Changing a nanobody against a bacterial plasmid stabilization system protein

The nanobody covered a mostly helical surface of the plasmid stabilization system protein, where leucine and isoleucine side chains from two helices and a strand lay among charged and polar residues. All structures and effects on binding described here were computed, and are plausible estimates rather than measurements.

Target sequence: MEFHIELTELALEMIGAIKDRREQQGIIHRIQKLKREPLQQGKPLTGDLKGLYSVRAVGQRYRVVYQVKSEKIIVVVVGVGRRKEGDKKDVYTLLKKLLERPDG

Starting nanobody: EVQLVESGGGLVKPGGSLRLSCAASGFNFILSTLAWFRQAPGKEREFVSAINILDDTKYADSVKGRFTISRDNAKNSLYLQMNSLRAEDTAVYYCAARKGRVKLSGMGYWGQGTLVTVSS

Co-folded model of the target and the binder:
Amino acid sequence: MEFHIELTELALEMIGAIKDRREQQGIIHRIQKLKREPLQQGKPLTGDLKGLYSVRAVGQRYRVVYQVKSEKIIVVVVGVGRRKEGDKKDVYTLLKKLLERPDG
Amino acid sequence: EVQLVESGGGLVKPGGSLRLSCAASGFNFILSTLAWFRQAPGKEREFVSAINILDDTKYADSVKGRFTISRDNAKNSLYLQMNSLRAEDTAVYYCAARKGRVKLSGMGYWGQGTLVTVSS
Repeated sequence: MEFHIELTELALEMIGAIKDRREQQGIIHRIQKLKREPLQQGKPLTGDLKGLYSVRAVGQRYRVVYQVKSEKIIVVVVGVGRRKEGDKKDVYTLLKKLLERPDG
Repeated sequence: EVQLVESGGGLVKPGGSLRLSCAASGFNFILSTLAWFRQAPGKEREFVSAINILDDTKYADSVKGRFTISRDNAKNSLYLQMNSLRAEDTAVYYCAARKGRVKLSGMGYWGQGTLVTVSS
């Protein structure tokens, strides 16, 4: 069974910000693998990101964060970025901030 | 400085094959939806095929099963393999690209076209 994959505008912007073209291509290739068995590939996230999954891309340098809508057979990629624990540019930190309702 | 340059057109007999190429520069090729359109003399330009950033493809019914679209992100190139050609496939073929953030069906960038003639 193959899932249809959608990318949010935010995910497209995050991929577009990656200057290394080979890394962009590697991320695109990793996302394509989510067409099959997306729930078995990724780790479920917790806390503010509960309900989302992540997989590693380009070795361990990047995370692809996605939601699986099993009834519609759709994967929605919601973010892509580096894992930099403790850094404001960390992909999970950025996504937590963007999923909150910021004041301003 | 966006450029889309098509090549590979020519004369071919019915039942023959051609492969069109489109060399792209000046924009983010990897994050663009790419397409082929064609225009026969005296007719409106029509959709042939498209390929998105994830290699999902779409084809016009008239070419499905005979034409294959593909992309090579390392070479910034788009291809159209045309098999089992028919006289009705005679047209100028255009390479087109849509910037990934544009949601409209219209294309933002166009090549100058390459002529394909299918004749006995």

Residues are numbered sequentially along each chain, without an antibody scheme. Every change was made in the binder, and each variant was built on the best design so far, the incumbent, which only a better variant replaced.

The first variant combined K99Q and G100A in CDR3, where neither original residue had a steady target contact. Predicted recognition of the target was better, and both changes were kept. Ala100 now rested against target Leu12 while Gln99 made no steady contact, suggesting that the added methyl group helped.

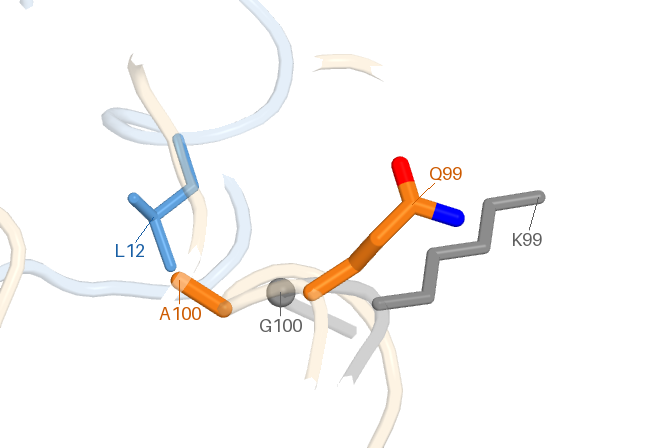
G100A and K99Q near target Leu12, with old side chains in gray, new ones in orange and target residues in blue. These views use one predicted model apiece and draw its polar contacts as dashes; the text follows the consensus of the predictions, so the two can differ.

Next came I53V with R101I. Binder Ile53 only grazed the target, and Arg101, initially salt-bridged to target Glu9 and Glu13, now lay against Leu12. Modelled binding dropped. Val53 met target Ile28, Ile101 stayed on Leu12, and binder Lys103 left target Glu9. These contacts did not single out a cause.

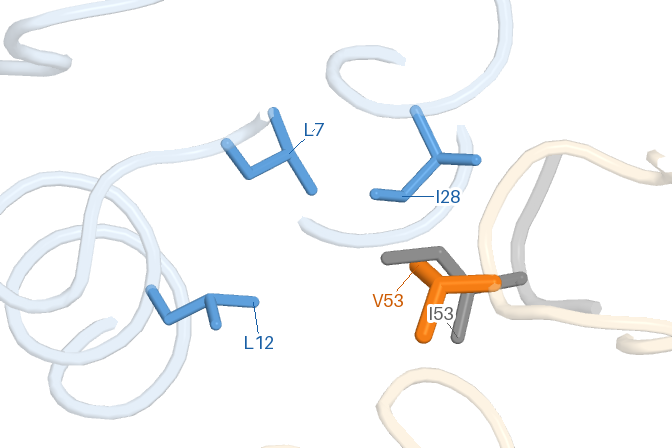
I53V beside target Leu7, Leu12 and Ile28.

R101I was then paired with L104S. Arg101 touched target Leu12, whereas Leu104 had no steady partner. The variant came out ahead in the prediction and became the incumbent. Ile101 contacted target Leu12 and Glu13, and Ser104 remained off the interface, so nonpolar packing at position 101 was a plausible contributor.

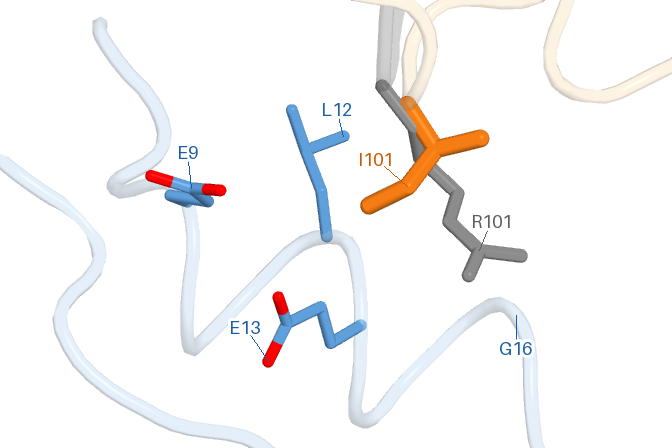
R101I beside target Glu9, Leu12, Glu13 and Gly16.

I53P and I101H replaced isoleucines resting, respectively, on target Ile28 and on Leu12 and Glu13. Once they were introduced, the nanobody became a weaker predicted binder. Pro53 hardly reached the target, His101 traded target Glu13 for Gly16, and binder Leu54 shifted from target Ile31 to Ile28. Either change could have loosened the packing.

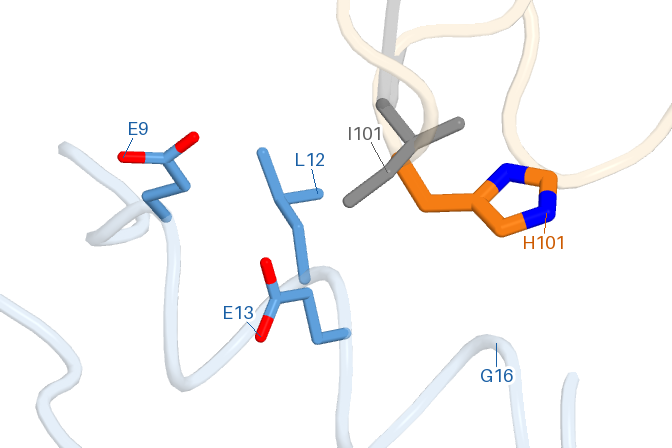
I101H beside target Glu9, Leu12, Glu13 and Gly16.

I30R altered a CDR1 residue lying against target Arg21 and Gln25. Computed recognition was far poorer. Arg30 hydrogen-bonded to target Gln25 and touched Ile28 but left Arg21, perhaps because the two positive charges repelled each other.

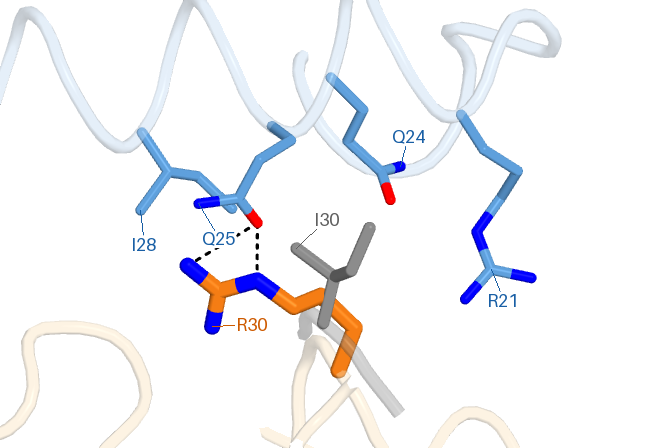
I30R beside target Arg21, Gln24, Gln25 and Ile28.

I101L was tried at the contact with target Leu12 and Glu13. Modelled binding held steady, and the incumbent stayed. Leu101 kept both partners, suggesting that this site accepted either branching pattern in an aliphatic side chain of this size.

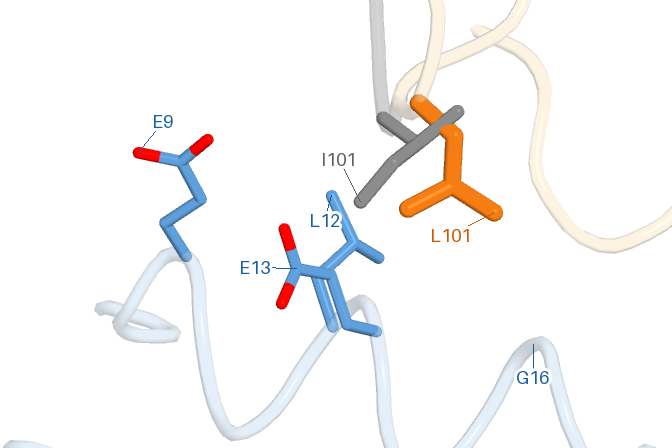
I101L beside target Glu9, Leu12, Glu13 and Gly16.

L31I made the opposite swap in CDR1, where Leu31 touched target Ile15 and Ile28. The prediction put it behind the incumbent. The new isoleucine kept Ile15 but exchanged Ile28 for Gly16, and CDR2 lost hydrogen bonds from Leu54 to target Lys35 and from Asp55 to target Gln32. Branching nearer the backbone probably changed how the binder sat.

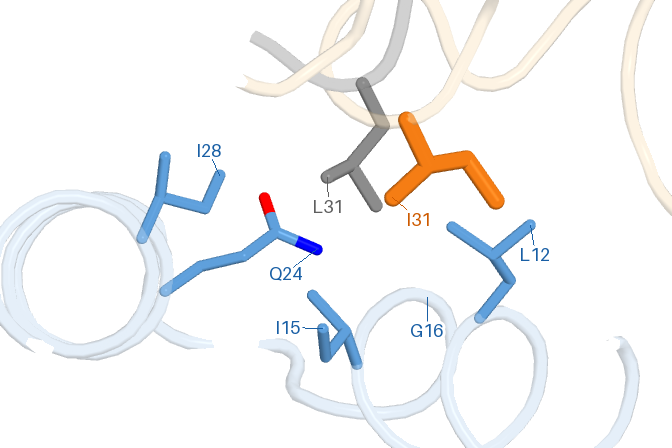
L31I beside target Ile15, Gly16 and Ile28.

I30D and L31I together altered the residues covering target Arg21, Gln25, Ile15 and Ile28. The nanobody became a far weaker binder in the model. Asp30 formed a salt bridge with target Arg21, but position 31 touched only Gly16, and the same CDR2 hydrogen bonds disappeared. As L31I alone had cost less, the charge pair apparently could not replace the lost packing.

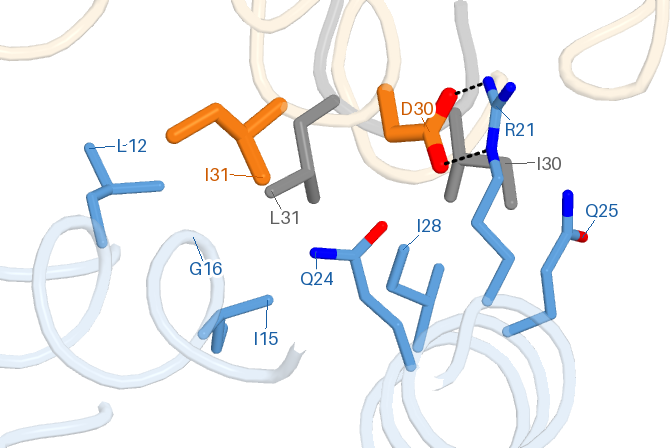
I30D and L31I beside target Ile15, Gly16, Arg21, Gln25 and Ile28.

I30L came with D55T. Ile30 had contacted target Arg21 and Gln25, and Asp55 had hydrogen-bonded to target Gln32. Predicted recognition was poorer. Leu30 moved from target Arg21 to Gln24, while Thr55 only brushed Gln32 and Lys35. The altered shape, the missing bond or both may have been responsible.

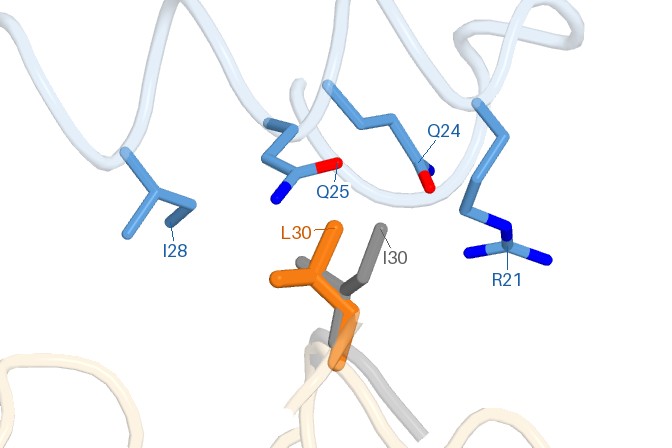
I30L beside target Arg21, Gln24, Gln25 and Ile28.

D55P changed only the aspartate bonded to target Gln32. Binding fell, according to the model. Proline could not supply that bond, and neighbouring Leu54 lost its packing against target Ile31 and Gln32. The aspartate may therefore have both held Gln32 and supported the shape of the loop.

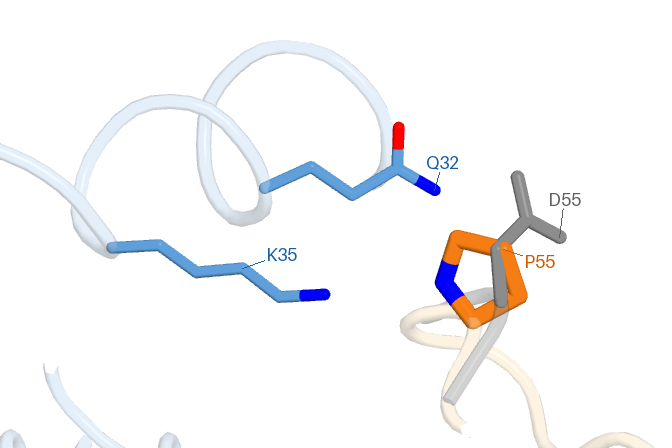
D55P beside target Gln32 and Lys35.

A100M lengthened the side chain resting on target Leu12. This variant was predicted to trail the incumbent. Met100 gained no new partner, and binder Ile101 lost target Glu13, as though the extra bulk had displaced it.

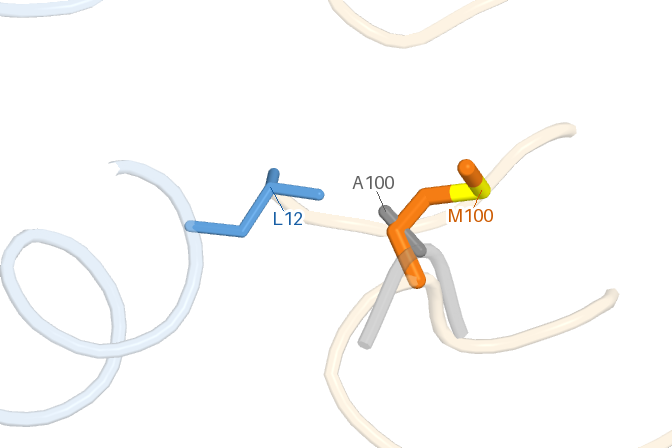
A100M beside target Leu12.

L31V shortened the residue touching target Ile15 and Ile28, while A100W enlarged the one on Leu12. With both introduced, the binder became much weaker in the prediction. Trp100 spread across target Glu9, Leu12 and Glu13, but Val31 missed Ile28, CDR2 lost hydrogen bonds, and Ile101 left Glu13. Wider coverage at one position seemingly did not repay losses elsewhere.

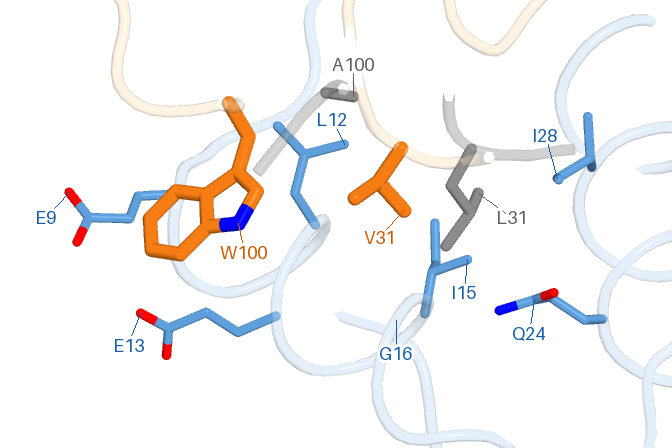
L31V and A100W beside target Glu9, Leu12, Glu13, Ile15 and Ile28.

L54F and D56L followed in CDR2. Leu54 sat among target Ile5, Leu7, Ile31 and Gln32, and Asp56 formed a salt bridge with target Lys35. Modelled recognition was far poorer. Phe54 kept those packing partners and added target Ile28, but Leu56 had no steady contact. The salt bridge, the backbone bond to Lys35 and the bond from binder Asp55 to Gln32 all vanished. These polar losses probably mattered, though neither change was tested alone.

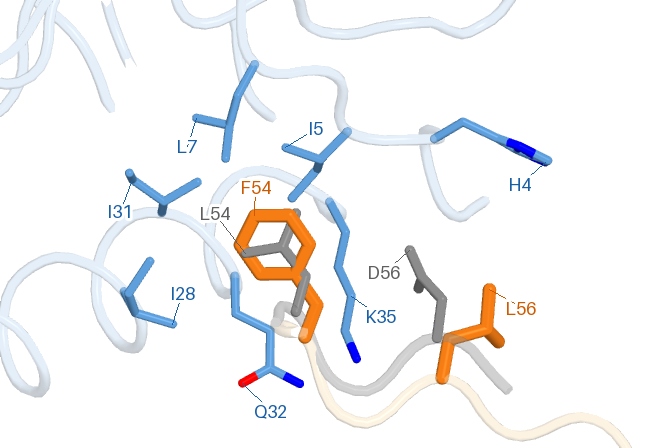
L54F and D56L beside target Ile5, Leu7, Ile28, Ile31, Gln32 and Lys35.

A100G returned the residue touching target Leu12 to glycine. Computed binding dropped sharply. Gly100 made no steady contact, binder Leu31 lost target Ile28, and binder Ile101 lost target Glu13. This reversal isolated the value of alanine, whose methyl group probably filled a small space and restrained the loop.

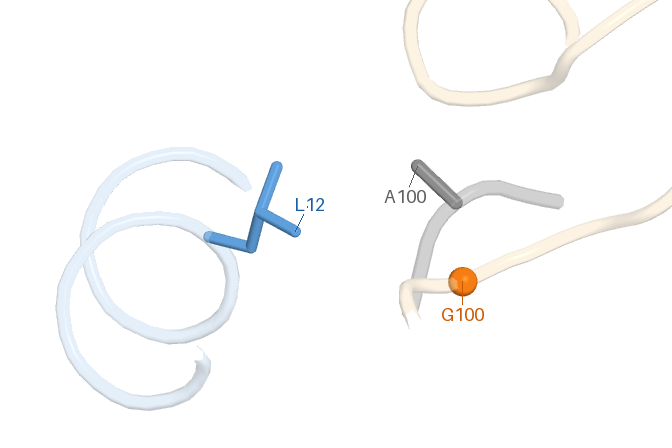
A100G beside target Leu12.

G106E replaced a CDR3 glycine that had no steady target contact. The prediction placed it ahead of the incumbent, and it was carried forward. Glu106 also stayed off the interface, although binder Ile101 gained target Glu9. An indirect effect on the loop was possible, but the contacts left the cause unclear.

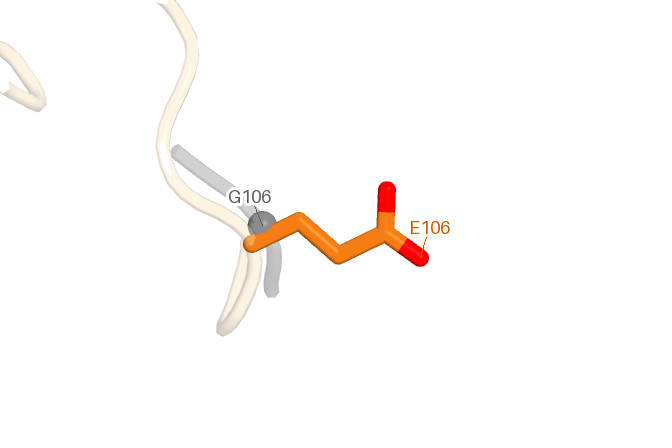
G106E, with no target residue close enough to be drawn.

F29Y and I30N changed a phenylalanine that grazed target Arg21 and the isoleucine against Arg21 and Gln25. The nanobody became a weaker predicted binder. Tyr29 had no steady contact, and Asn30 exchanged its packing for a hydrogen bond to target Gln24. This fitted a preference for nonpolar packing at position 30, though the tyrosine may have contributed.

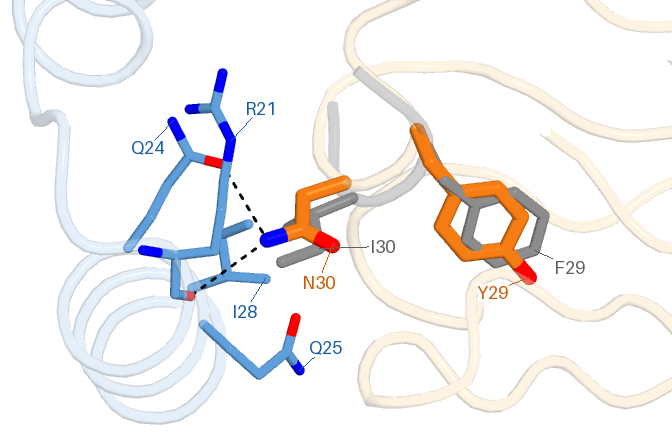
F29Y and I30N beside target Arg21, Gln24, Gln25 and Ile28.

L31H put a polar ring where leucine met target Ile15 and Ile28. Recognition was expected to be far poorer. His31 hydrogen-bonded to the backbone of target Leu12 but lost Ile28. Binder Ala100 left Leu12, and the binder's backbone bonds to target Lys35 and Arg21 disappeared. Every replacement of Leu31 had missed Ile28, suggesting that this contact helped seat the binder.

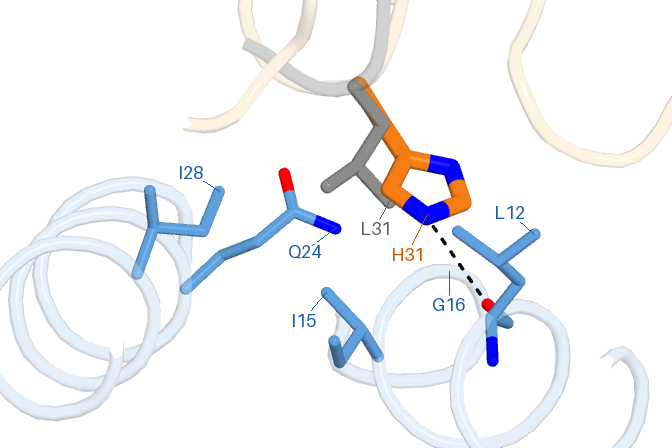
L31H beside target Leu12, Ile15, Gly16 and Ile28.

I101R restored arginine where isoleucine contacted target Glu9, Leu12 and Glu13. The variant came out behind the incumbent in the model. Arg101 only skimmed Leu12 and did not recover its starting salt bridges. Despite the nearby glutamates, aliphatic packing apparently suited this loop better than a positive charge.

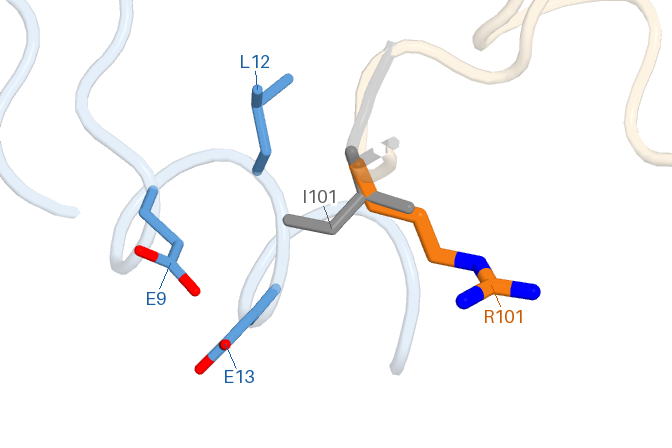
I101R beside target Glu9, Leu12 and Glu13.

The best design overall carried K99Q, G100A, R101I, L104S and G106E, all in CDR3. It was predicted to bind far better than the starting nanobody, and its interface was modelled with confidence.

Final nanobody: EVQLVESGGGLVKPGGSLRLSCAASGFNFILSTLAWFRQAPGKEREFVSAINILDDTKYADSVKGRFTISRDNAKNSLYLQMNSLRAEDTAVYYCAARQAIVKSSEMGYWGQGTLVTVSS

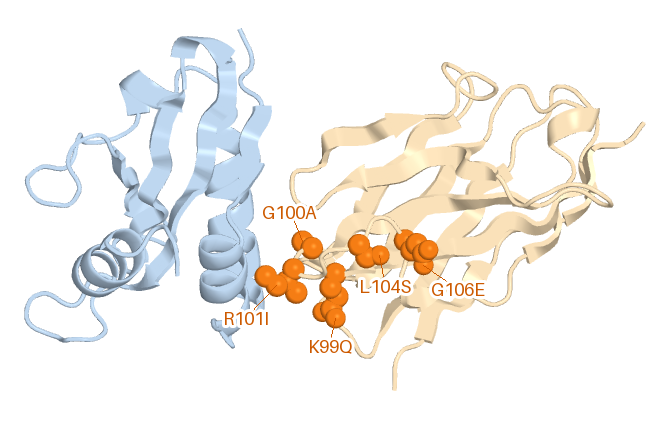
The final complex, with the target in pale blue, the binder in pale orange and side chains that differ from the start as orange spheres.

Against this target, the predictions favored closely fitted aliphatic side chains: binder Ile30 on target Arg21 and Gln25, Leu31 spanning target Ile15 and Ile28, and Leu54 among target Ile5, Leu7 and Ile31. Over target Leu12, they favored alanine at position 100 and isoleucine or leucine at 101, with glutamate at 106 apparently helping indirectly. The preferred design also kept polar links from Asp55 to target Gln32, Asp56 to target Lys35, the Leu54 backbone to both, and framework Asn73 and Asn76 to target Arg21. The predictions argued against charged or polar residues at 30 and 101, glycine or bulky residues at 100, reshaping Leu31, and giving up the polar bonds of CDR2 for new contacts elsewhere.